# A minibinder for a Clostridioides difficile transcription antiterminator

The target is a transcription antiterminator from Clostridioides difficile, possibly a single domain of it.

Target sequence: MKKKKITSRQKKIILMIVENSKKNIPITISEIAGTLELSSRTVLRDMSGIEKWFDENDFNFVKKPGVGLILEENIENQNFIIEC

The site spans a helical surface bearing target Ile29, Arg41, Leu44, Arg45 and Glu51, and neighbouring strands with a loop around Pro65. The binder has 93 residues.

Starting binder: SPPPYFDEEDFNPETADDFVEEAWDGPDQYTYDYASNNGVSERRYRAGRRRFRVILKADARRLWRRLGGRVSAAAGNRFFDYAERRIARELAQ

Backbone model:
């Protein structure tokens, strides 16, 4: 079975989550989809891989209904993700 | 119509367990998205997610058996559409 790697689109979504988390402004699936001009279903599909990526790198990624997607990490780790 | 969730080029589950796990990934994300967009409390979201995981994995395994282990991406996408409807119906209660 061929496993998917983190795609360029997934990297864009990761960056959006991190940049908004730096501002303490959670971001929603709908906002990501609107900004990137993607369907919500496309973003949902990408999120499974993104969650695994955060988990594999021991980043504390949290989903809170009604609030949004949050990366609960210190600023050093947030900057590390951005620079990668 | 919404774009397909599973891509024919990337959707190739070889075992029931692989299909069941792949079939749950989308509904897992949709449960969160529905809860967020419809004011479902965190408590209801977590309880619903646990319930849906059990129900939808069982449904996916039955689909795998019914189709003789030959689940196409089209069948997988129809399953995802079904899962969305079920999640929305049950969380609306």
């Amino acid at each position: 079975m061929k496993k998917k790697k983190i795609t360029s689109r997934q990297k864009k979504i990761i960056l959006m989550i991190v940049e908004n988390s730096k501002k303490n402004i959670p971001i929603t699936i709908s906002e990501i989809a609107g900004t990137l001009e993607l369907s919500s279903r496309t973003v949902l599909r990408d999120m499974s891989g993104i969650e695994k990526w955060f988990d594999e790198n021991d980043f504390n990624f949290v989903k809170k209904p009604g609030v949004g997607l949050i990366l609960e990490e210190n600023i050093e780790n947030q900057n590390f993700i951005i620079e990668c | 119509s919404p774009p397909p969730y599973f891509d024919e080029e990337d959707f190739n589950p070889e075992t029931a367990d692989d299909f069941v796990e792949e079939a749950w990934d989308g509904p897992d994300q949709y449960t969160y998205d529905y809860a967020s967009n419809n004011g479902v409390s965190e408590r209801r979201y977590r309880a619903g997610r646990r319930r849906f995981r059990v129900i939808l994995k069982a449904d996916a395994r039955r689909l795998w058996r019914r189709l003789g282990g030959r689940v196409s991406a089209a069948a997988g996408n129809r399953f995802f559409d079904y899962a969305e409807r079920r999640i929305a119906r049950e969380l609306a209660q």

All structures and effects described here are model predictions, untested by experiment. Each variant carries changes to the template, the best binder up to that point.

## Target Arg41 and the helical surface

Q: Only variants with better predicted binding are worth keeping. Does V40A with E84K qualify?

A: It doesn't; predicted binding falls sharply, and no reliable complex emerges. Binder Val40, in a loop, only grazes target Pro65, while Glu84 in helix 3 forms a salt bridge with target Arg41. Lysine probably turns that attraction into repulsion, though the changes are not separated.

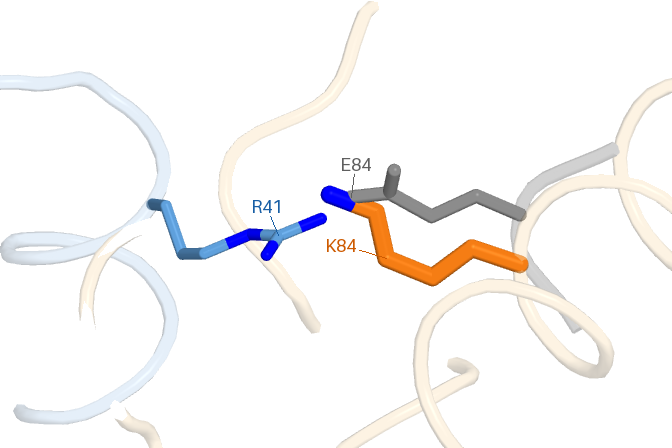
E84K beside target Arg41, overlaid on the template's pose, with the old side chain gray, the new one orange and target residues blue. Here and below, any dashes link polar atoms that lie close in one sampled model; the text goes by what most predictions agree on, which may be fewer bonds.

Q: How does the variant with G26L, Q29M and F80Y rank against the template?

A: Above it in predicted binding, so it becomes the template. In helix 1, binder Leu26 reaches target Arg45, where glycine made no lasting contact. Binder Met29 still lies against target Leu44 and Met47, trading glutamine's hydrogen bonds to Glu51 and Lys63 for packing against Lys63. Binder Tyr80 loses phenylalanine's contact with target Arg41, while Asp28 gains a salt bridge to target Lys63. Added nonpolar contact may explain the gain.

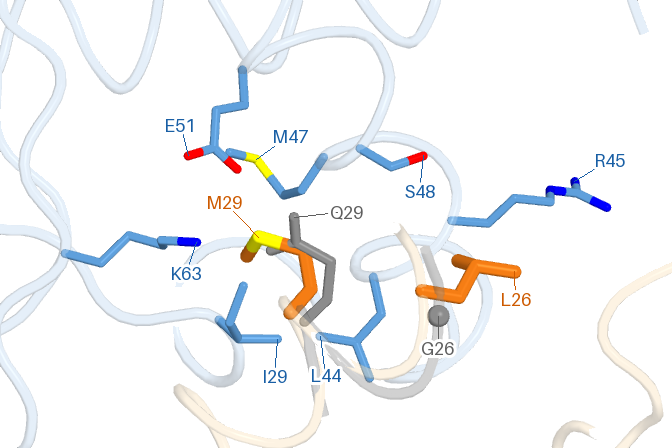
Q29M and G26L with target Leu44, Arg45, Met47, Glu51 and Lys63.

## Around target Pro65

Q: Do Y5I, Y32K and Y45L leave binding unchanged?

A: No, predicted binding drops steeply, with no dependable placement. In the template, binder Tyr5 rests on target Arg41, Tyr32 covers the target stretch from Lys63 to Leu69, and Tyr45 in helix 2 meets target Pro65. Losing these rings plausibly strips away packing, and lysine also brings positive charge near the target's lysines.

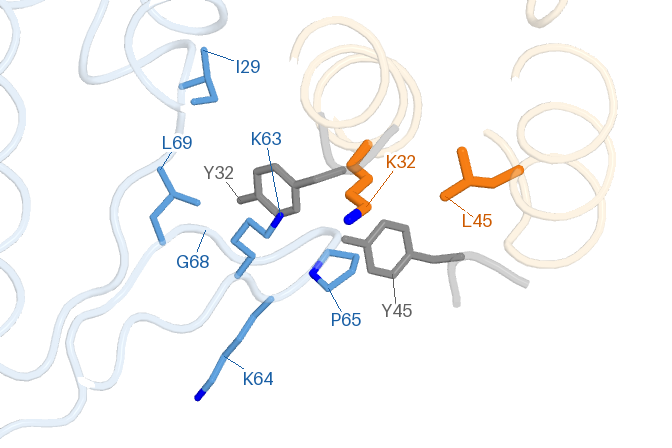
Y32K and Y45L with target Lys63, Lys64, Pro65 and Leu69.

Q: Does the variant with P2R and Y45W gain or lose affinity?

A: It is predicted to lose a great deal, and the model cannot settle on a complex. Binder Pro2 sits against target Arg41, where another arginine could be repelled. Tryptophan may also be too bulky for the place binder Tyr45 occupies beside target Pro65.

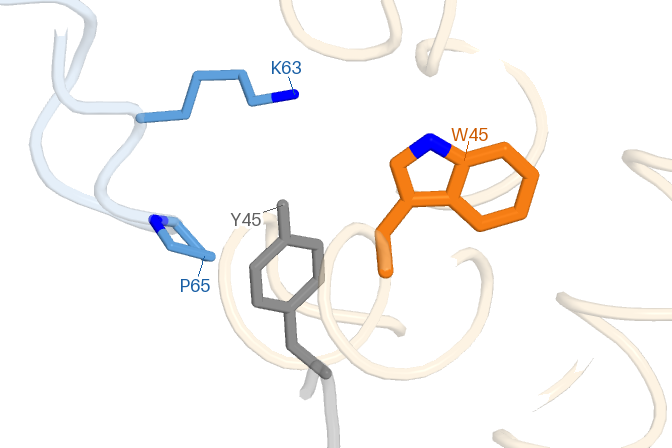
Y45W near target Lys63 and Pro65, overlaid on the template's pose.

## The face of binder helix 1

Q: What is the net effect of M29Q with D33L?

A: Essentially none is predicted, and the template stays. Binder Gln29 recovers its hydrogen bonds to target Glu51 and Lys63, while binder Asp28 loses its salt bridge. Binder Leu33 touches target Ile29 and Leu44 just as aspartate does, so its greater hydrophobicity brings no new partners.

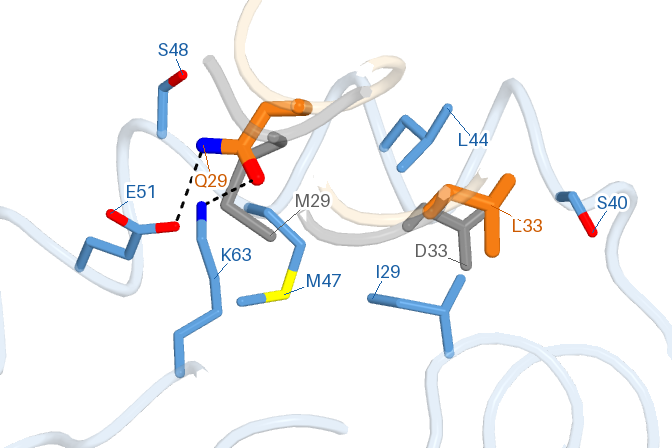
M29Q and D33L with target Ile29, Leu44, Glu51 and Lys63.

Q: Do N12Q and L26F together help or hurt?

A: They hurt predicted binding. Binder Gln12, in a loop, merely brushes target Lys2, where asparagine had no regular partner. Binder Phe26 keeps leucine's contact with target Arg45 and adds Leu44. The contacts do not explain the loss.

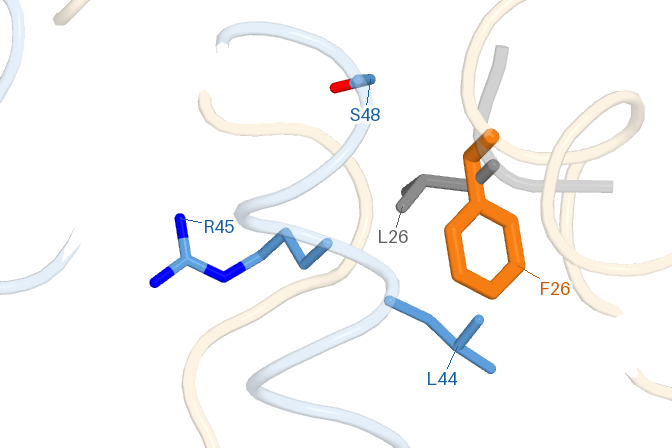
L26F with target Leu44, Arg45 and Ser48.

Q: Does M29A with S36E qualify as an improvement?

A: It doesn't; predicted binding is about flat. Binder Ala29 retains target Leu44 but cannot reach Met47 or Lys63. Binder Glu36 keeps serine's contact with target Pro65 and its hydrogen bond to the Gly66 backbone, and adds Thr28. Loss and gain may cancel.

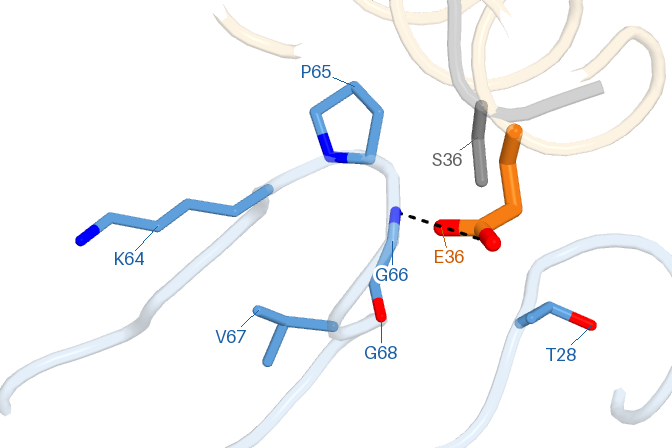
S36E with target Thr28, Pro65 and Gly66.

Q: Where does E22D with M29W rank against the template?

A: Higher in predicted binding, and both changes are carried forward. Binder position 22 has no persistent target contact with either acid. Binder Trp29 keeps methionine's partners, adds target Ile29, Phe61 and Leu69, and hydrogen bonds to Glu51. Its broad ring and polar NH seem suited to a hydrophobic patch with an acidic rim, making it the likelier contributor.

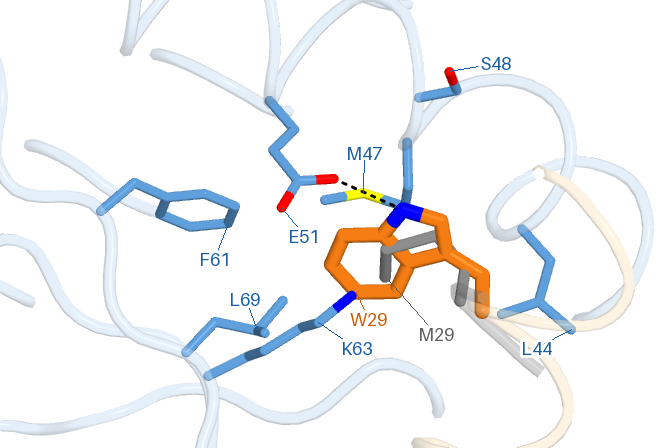
M29W among target Leu44, Met47, Glu51, Phe61, Lys63 and Leu69.

Q: Is binding unchanged by Y30P with D33E?

A: No, it is predicted to be far weaker, without a credible docked structure. Binder Tyr30 only skims target Leu44, and Asp33 lies against target Ile29. Proline lacks the backbone NH a helix needs, so it may distort helix 1; the longer glutamate could contribute too.

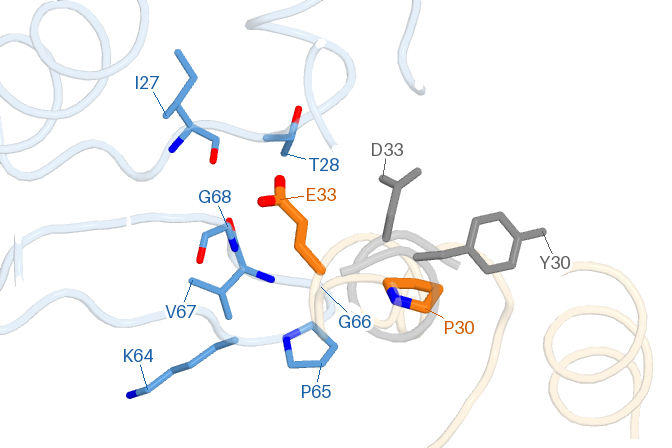
D33E and Y30P with target Thr28, Pro65 and Gly66, overlaid on the template's pose.

## Binder helices 1 and 2 at the target loop

Q: Is affinity gained or lost with D22P, Y32Q and E42A?

A: Lost heavily, in the prediction, and the placement becomes uncertain. Binder Asp22 and Glu42 have little or no target contact, but Tyr32 packs against target Ile29, Pro65 and Leu69 and hydrogen bonds to the Gly68 backbone. Glutamine probably cannot replace that ring, and proline may disturb helix 1.

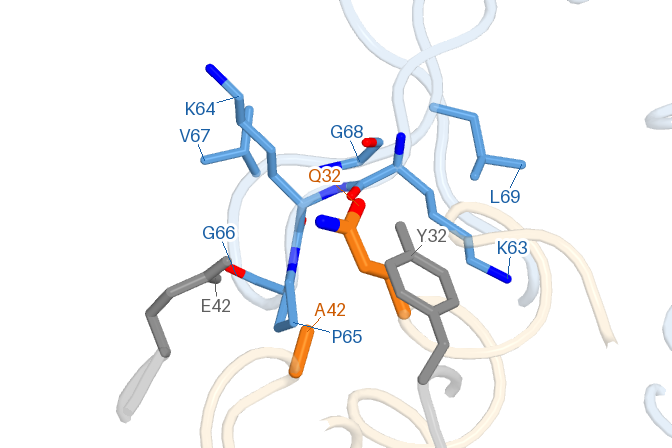
Y32Q and E42A with target Lys63, Pro65, Gly68 and Leu69, overlaid on the template's pose.

Q: What net effect do D28F and Y45E have?

A: A large predicted loss. Binder Phe28 rests against target Lys63, which aspartate only grazes in this template, but gives up the complementary charge. Binder Glu45 hardly reaches target Pro65. Aromatic rings stack well on proline, so losing tyrosine is a plausible cause.

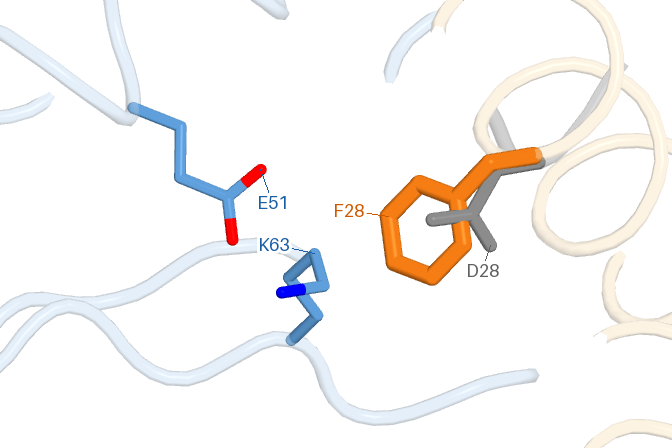
D28F with target Glu51 and Lys63.

Q: Does P4S with Y45G hurt or help?

A: It hurts predicted binding badly, leaving no trustworthy complex. Binder Pro4 only just meets target Arg41. Glycine removes the binder side chain lying on target Pro65 and may loosen helix 2, again suggesting that binder Tyr45 matters.

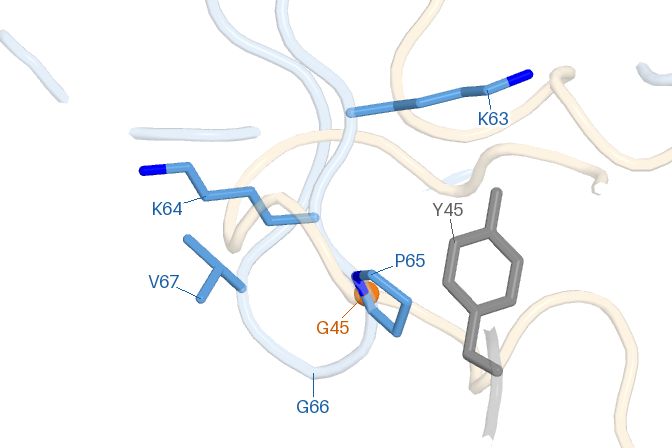
Y45G near target Lys64, Pro65 and Gly66, overlaid on the template's pose.

Q: Does F6W with S36M make the cut for better binding?

A: It doesn't; modelled binding is roughly level. Binder Trp6 loses phenylalanine's contact with target Arg45. Binder Met36 exchanges serine's Pro65 contact and backbone hydrogen bond for packing against target Gly66 and Val67. A new hydrogen bond from binder Asn37 to target Ser30 may help compensate.

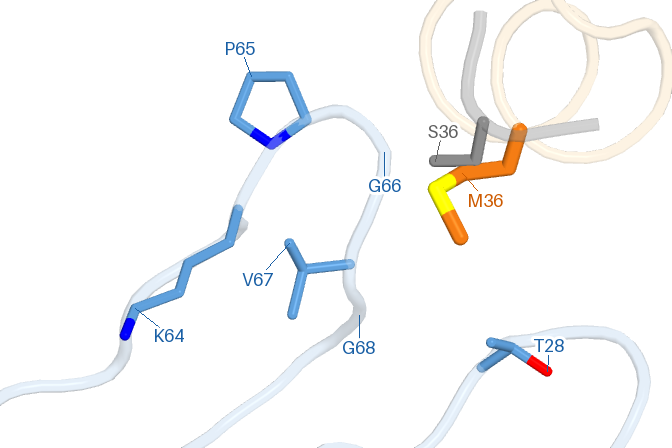
S36M with target Pro65, Gly66 and Val67.

Q: How should D25S with S36E be ranked?

A: Above the template in predicted binding, which makes it the new template. Binder Ser25 gives up aspartate's hydrogen bond to target Ser48. Binder Glu36 again extends to target Thr28 while keeping Pro65 and the Gly66 backbone bond. That reach may help, but S36E gives no net gain alongside M29A, so the credit is uncertain.

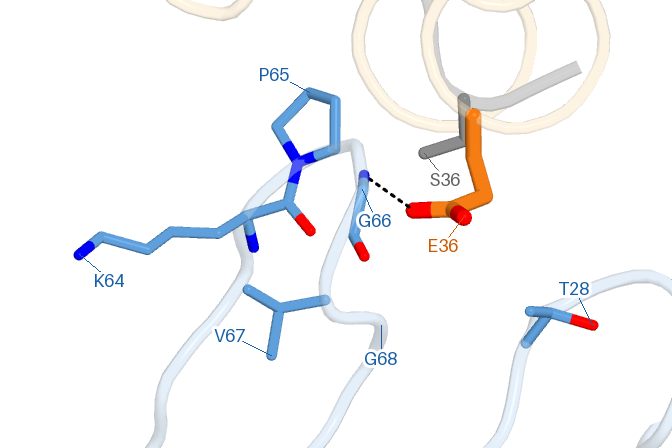
S36E beside target Thr28, Pro65 and Gly66.

## The target's strands and basic residues

Q: Do Y32R and D81E leave binding as it is?

A: No, the predicted loss is large, and no convincing complex forms. Arginine replaces binder Tyr32's ring with positive charge near target Lys63 and Lys64, probably a poor match. In helix 3, glutamate keeps binder Asp81's charge, though its length could upset the salt bridge to target Arg41.

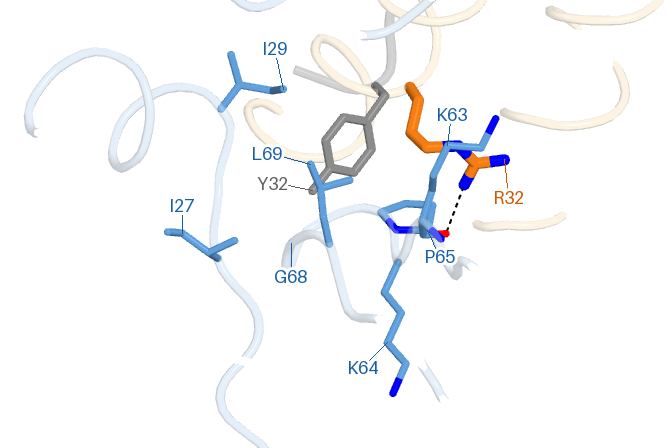
Y32R with target Ile29, Lys63, Lys64, Pro65 and Leu69.

Q: Does the variant with W29Q, E36D and E42Y gain or lose affinity?

A: Neither; predicted affinity is about conserved, and the template is retained. Binder Gln29 loses target Ile29, Phe61 and Leu69 but hydrogen bonds to Ser48, Glu51 and Lys63. Binder Asp36 loses target Thr28, while Tyr42 lies against target Lys64 and Pro65, a loop that glutamate scarcely reaches. These new contacts may offset the missing tryptophan.

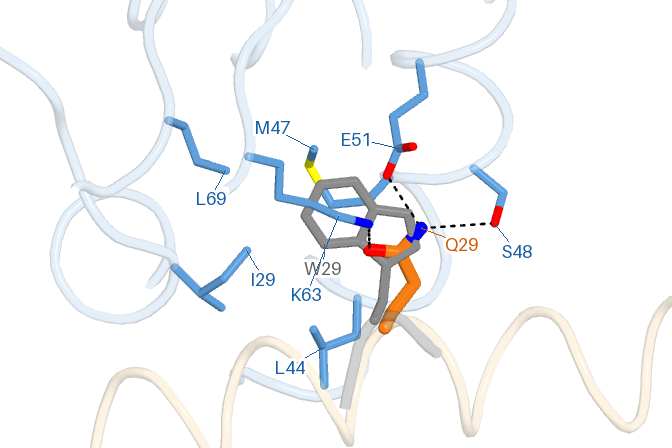
W29Q with target Leu44, Met47, Ser48, Glu51 and Lys63.

## The binder's N-terminal loop

Q: What is the net result of P2D with N37S?

A: A loss in predicted binding. Binder Asp2 touches target Arg41 as proline does, without forming a salt bridge. In helix 1, binder Ser37 loses asparagine's hydrogen bond to target Ser30, perhaps because it is too short. Either change could be responsible.

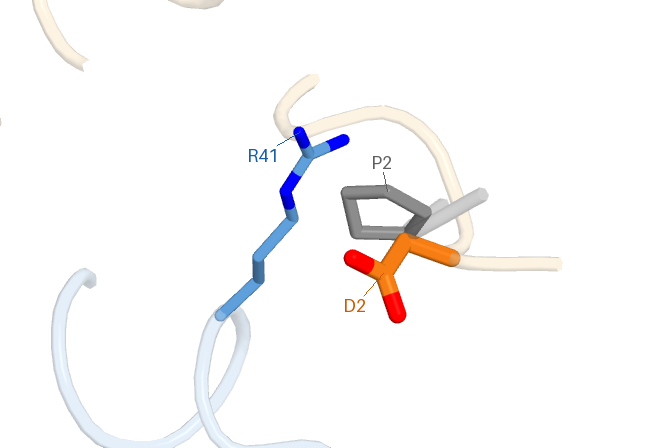
P2D beside target Arg41.

Q: Do Y5F, E21D and S25D help or hurt?

A: They hurt, according to the prediction. Binder Phe5 stays against target Arg41, but the backbone hydrogen bond to Arg45 disappears, as does binder Phe6's contact there. Binder position 21 remains without a steady partner, and Asp25 gains a salt bridge to target Lys52. A looser hold on target Arg45 may outweigh that gain.

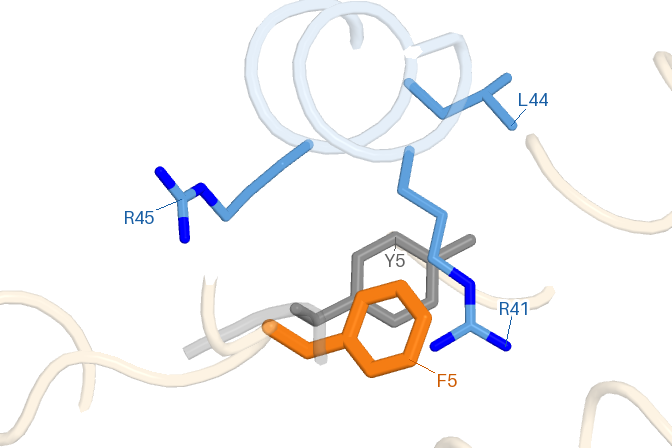
Y5F with target Arg41, Leu44 and Arg45.

## What this target wants

The best design is the D25S and S36E variant, which also inherits E22D, G26L, F80Y and Trp29. Its predicted binding is far better than the starting binder's, with a confidently modelled interface.

Final binder: SPPPYFDEEDFNPETADDFVEDAWSLPDWYTYDYAENNGVSERRYRAGRRRFRVILKADARRLWRRLGGRVSAAAGNRFYDYAERRIARELAQ

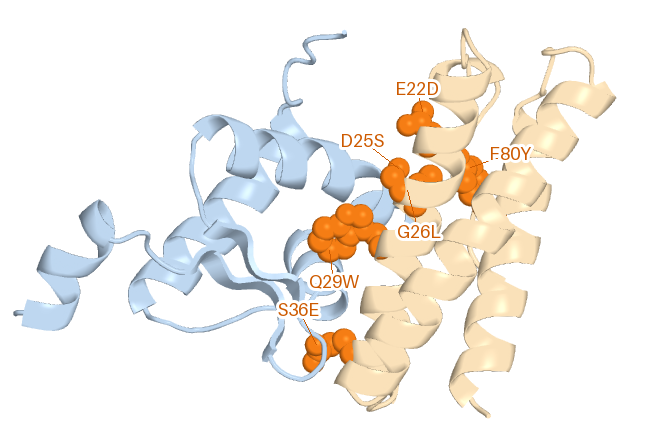
The final complex, with the target pale blue, the binder pale orange and side chains that differ from the start as orange spheres.

Changes always come in groups, so preferences at single positions are inferences. The predictions favor tyrosine at binder position 32, across the target's strands and loop, and at 45, against target Pro65. Every variant replacing either fares far worse.

They also favor tryptophan at binder position 29, over target Leu44, Met47, Phe61 and Leu69, although glutamine holds level in combination with other changes. Leucine suits binder position 26 beside target Leu44. Binder position 36 is tolerant, with glutamate both reaching target Thr28 and bonding to the Gly66 backbone.

Around the edge, the favored design sets binder Asp81 and Glu84 against target Arg41, Asp10 against target Arg45, and Asp28 against target Lys63. It keeps binder Pro2 and Tyr5 on target Arg41, and binder Asn37 bonded to target Ser30. The predictions argue against adding positive charge near the target's arginines and lysines, putting proline into helix 1, or replacing the tyrosines at binder positions 32 and 45.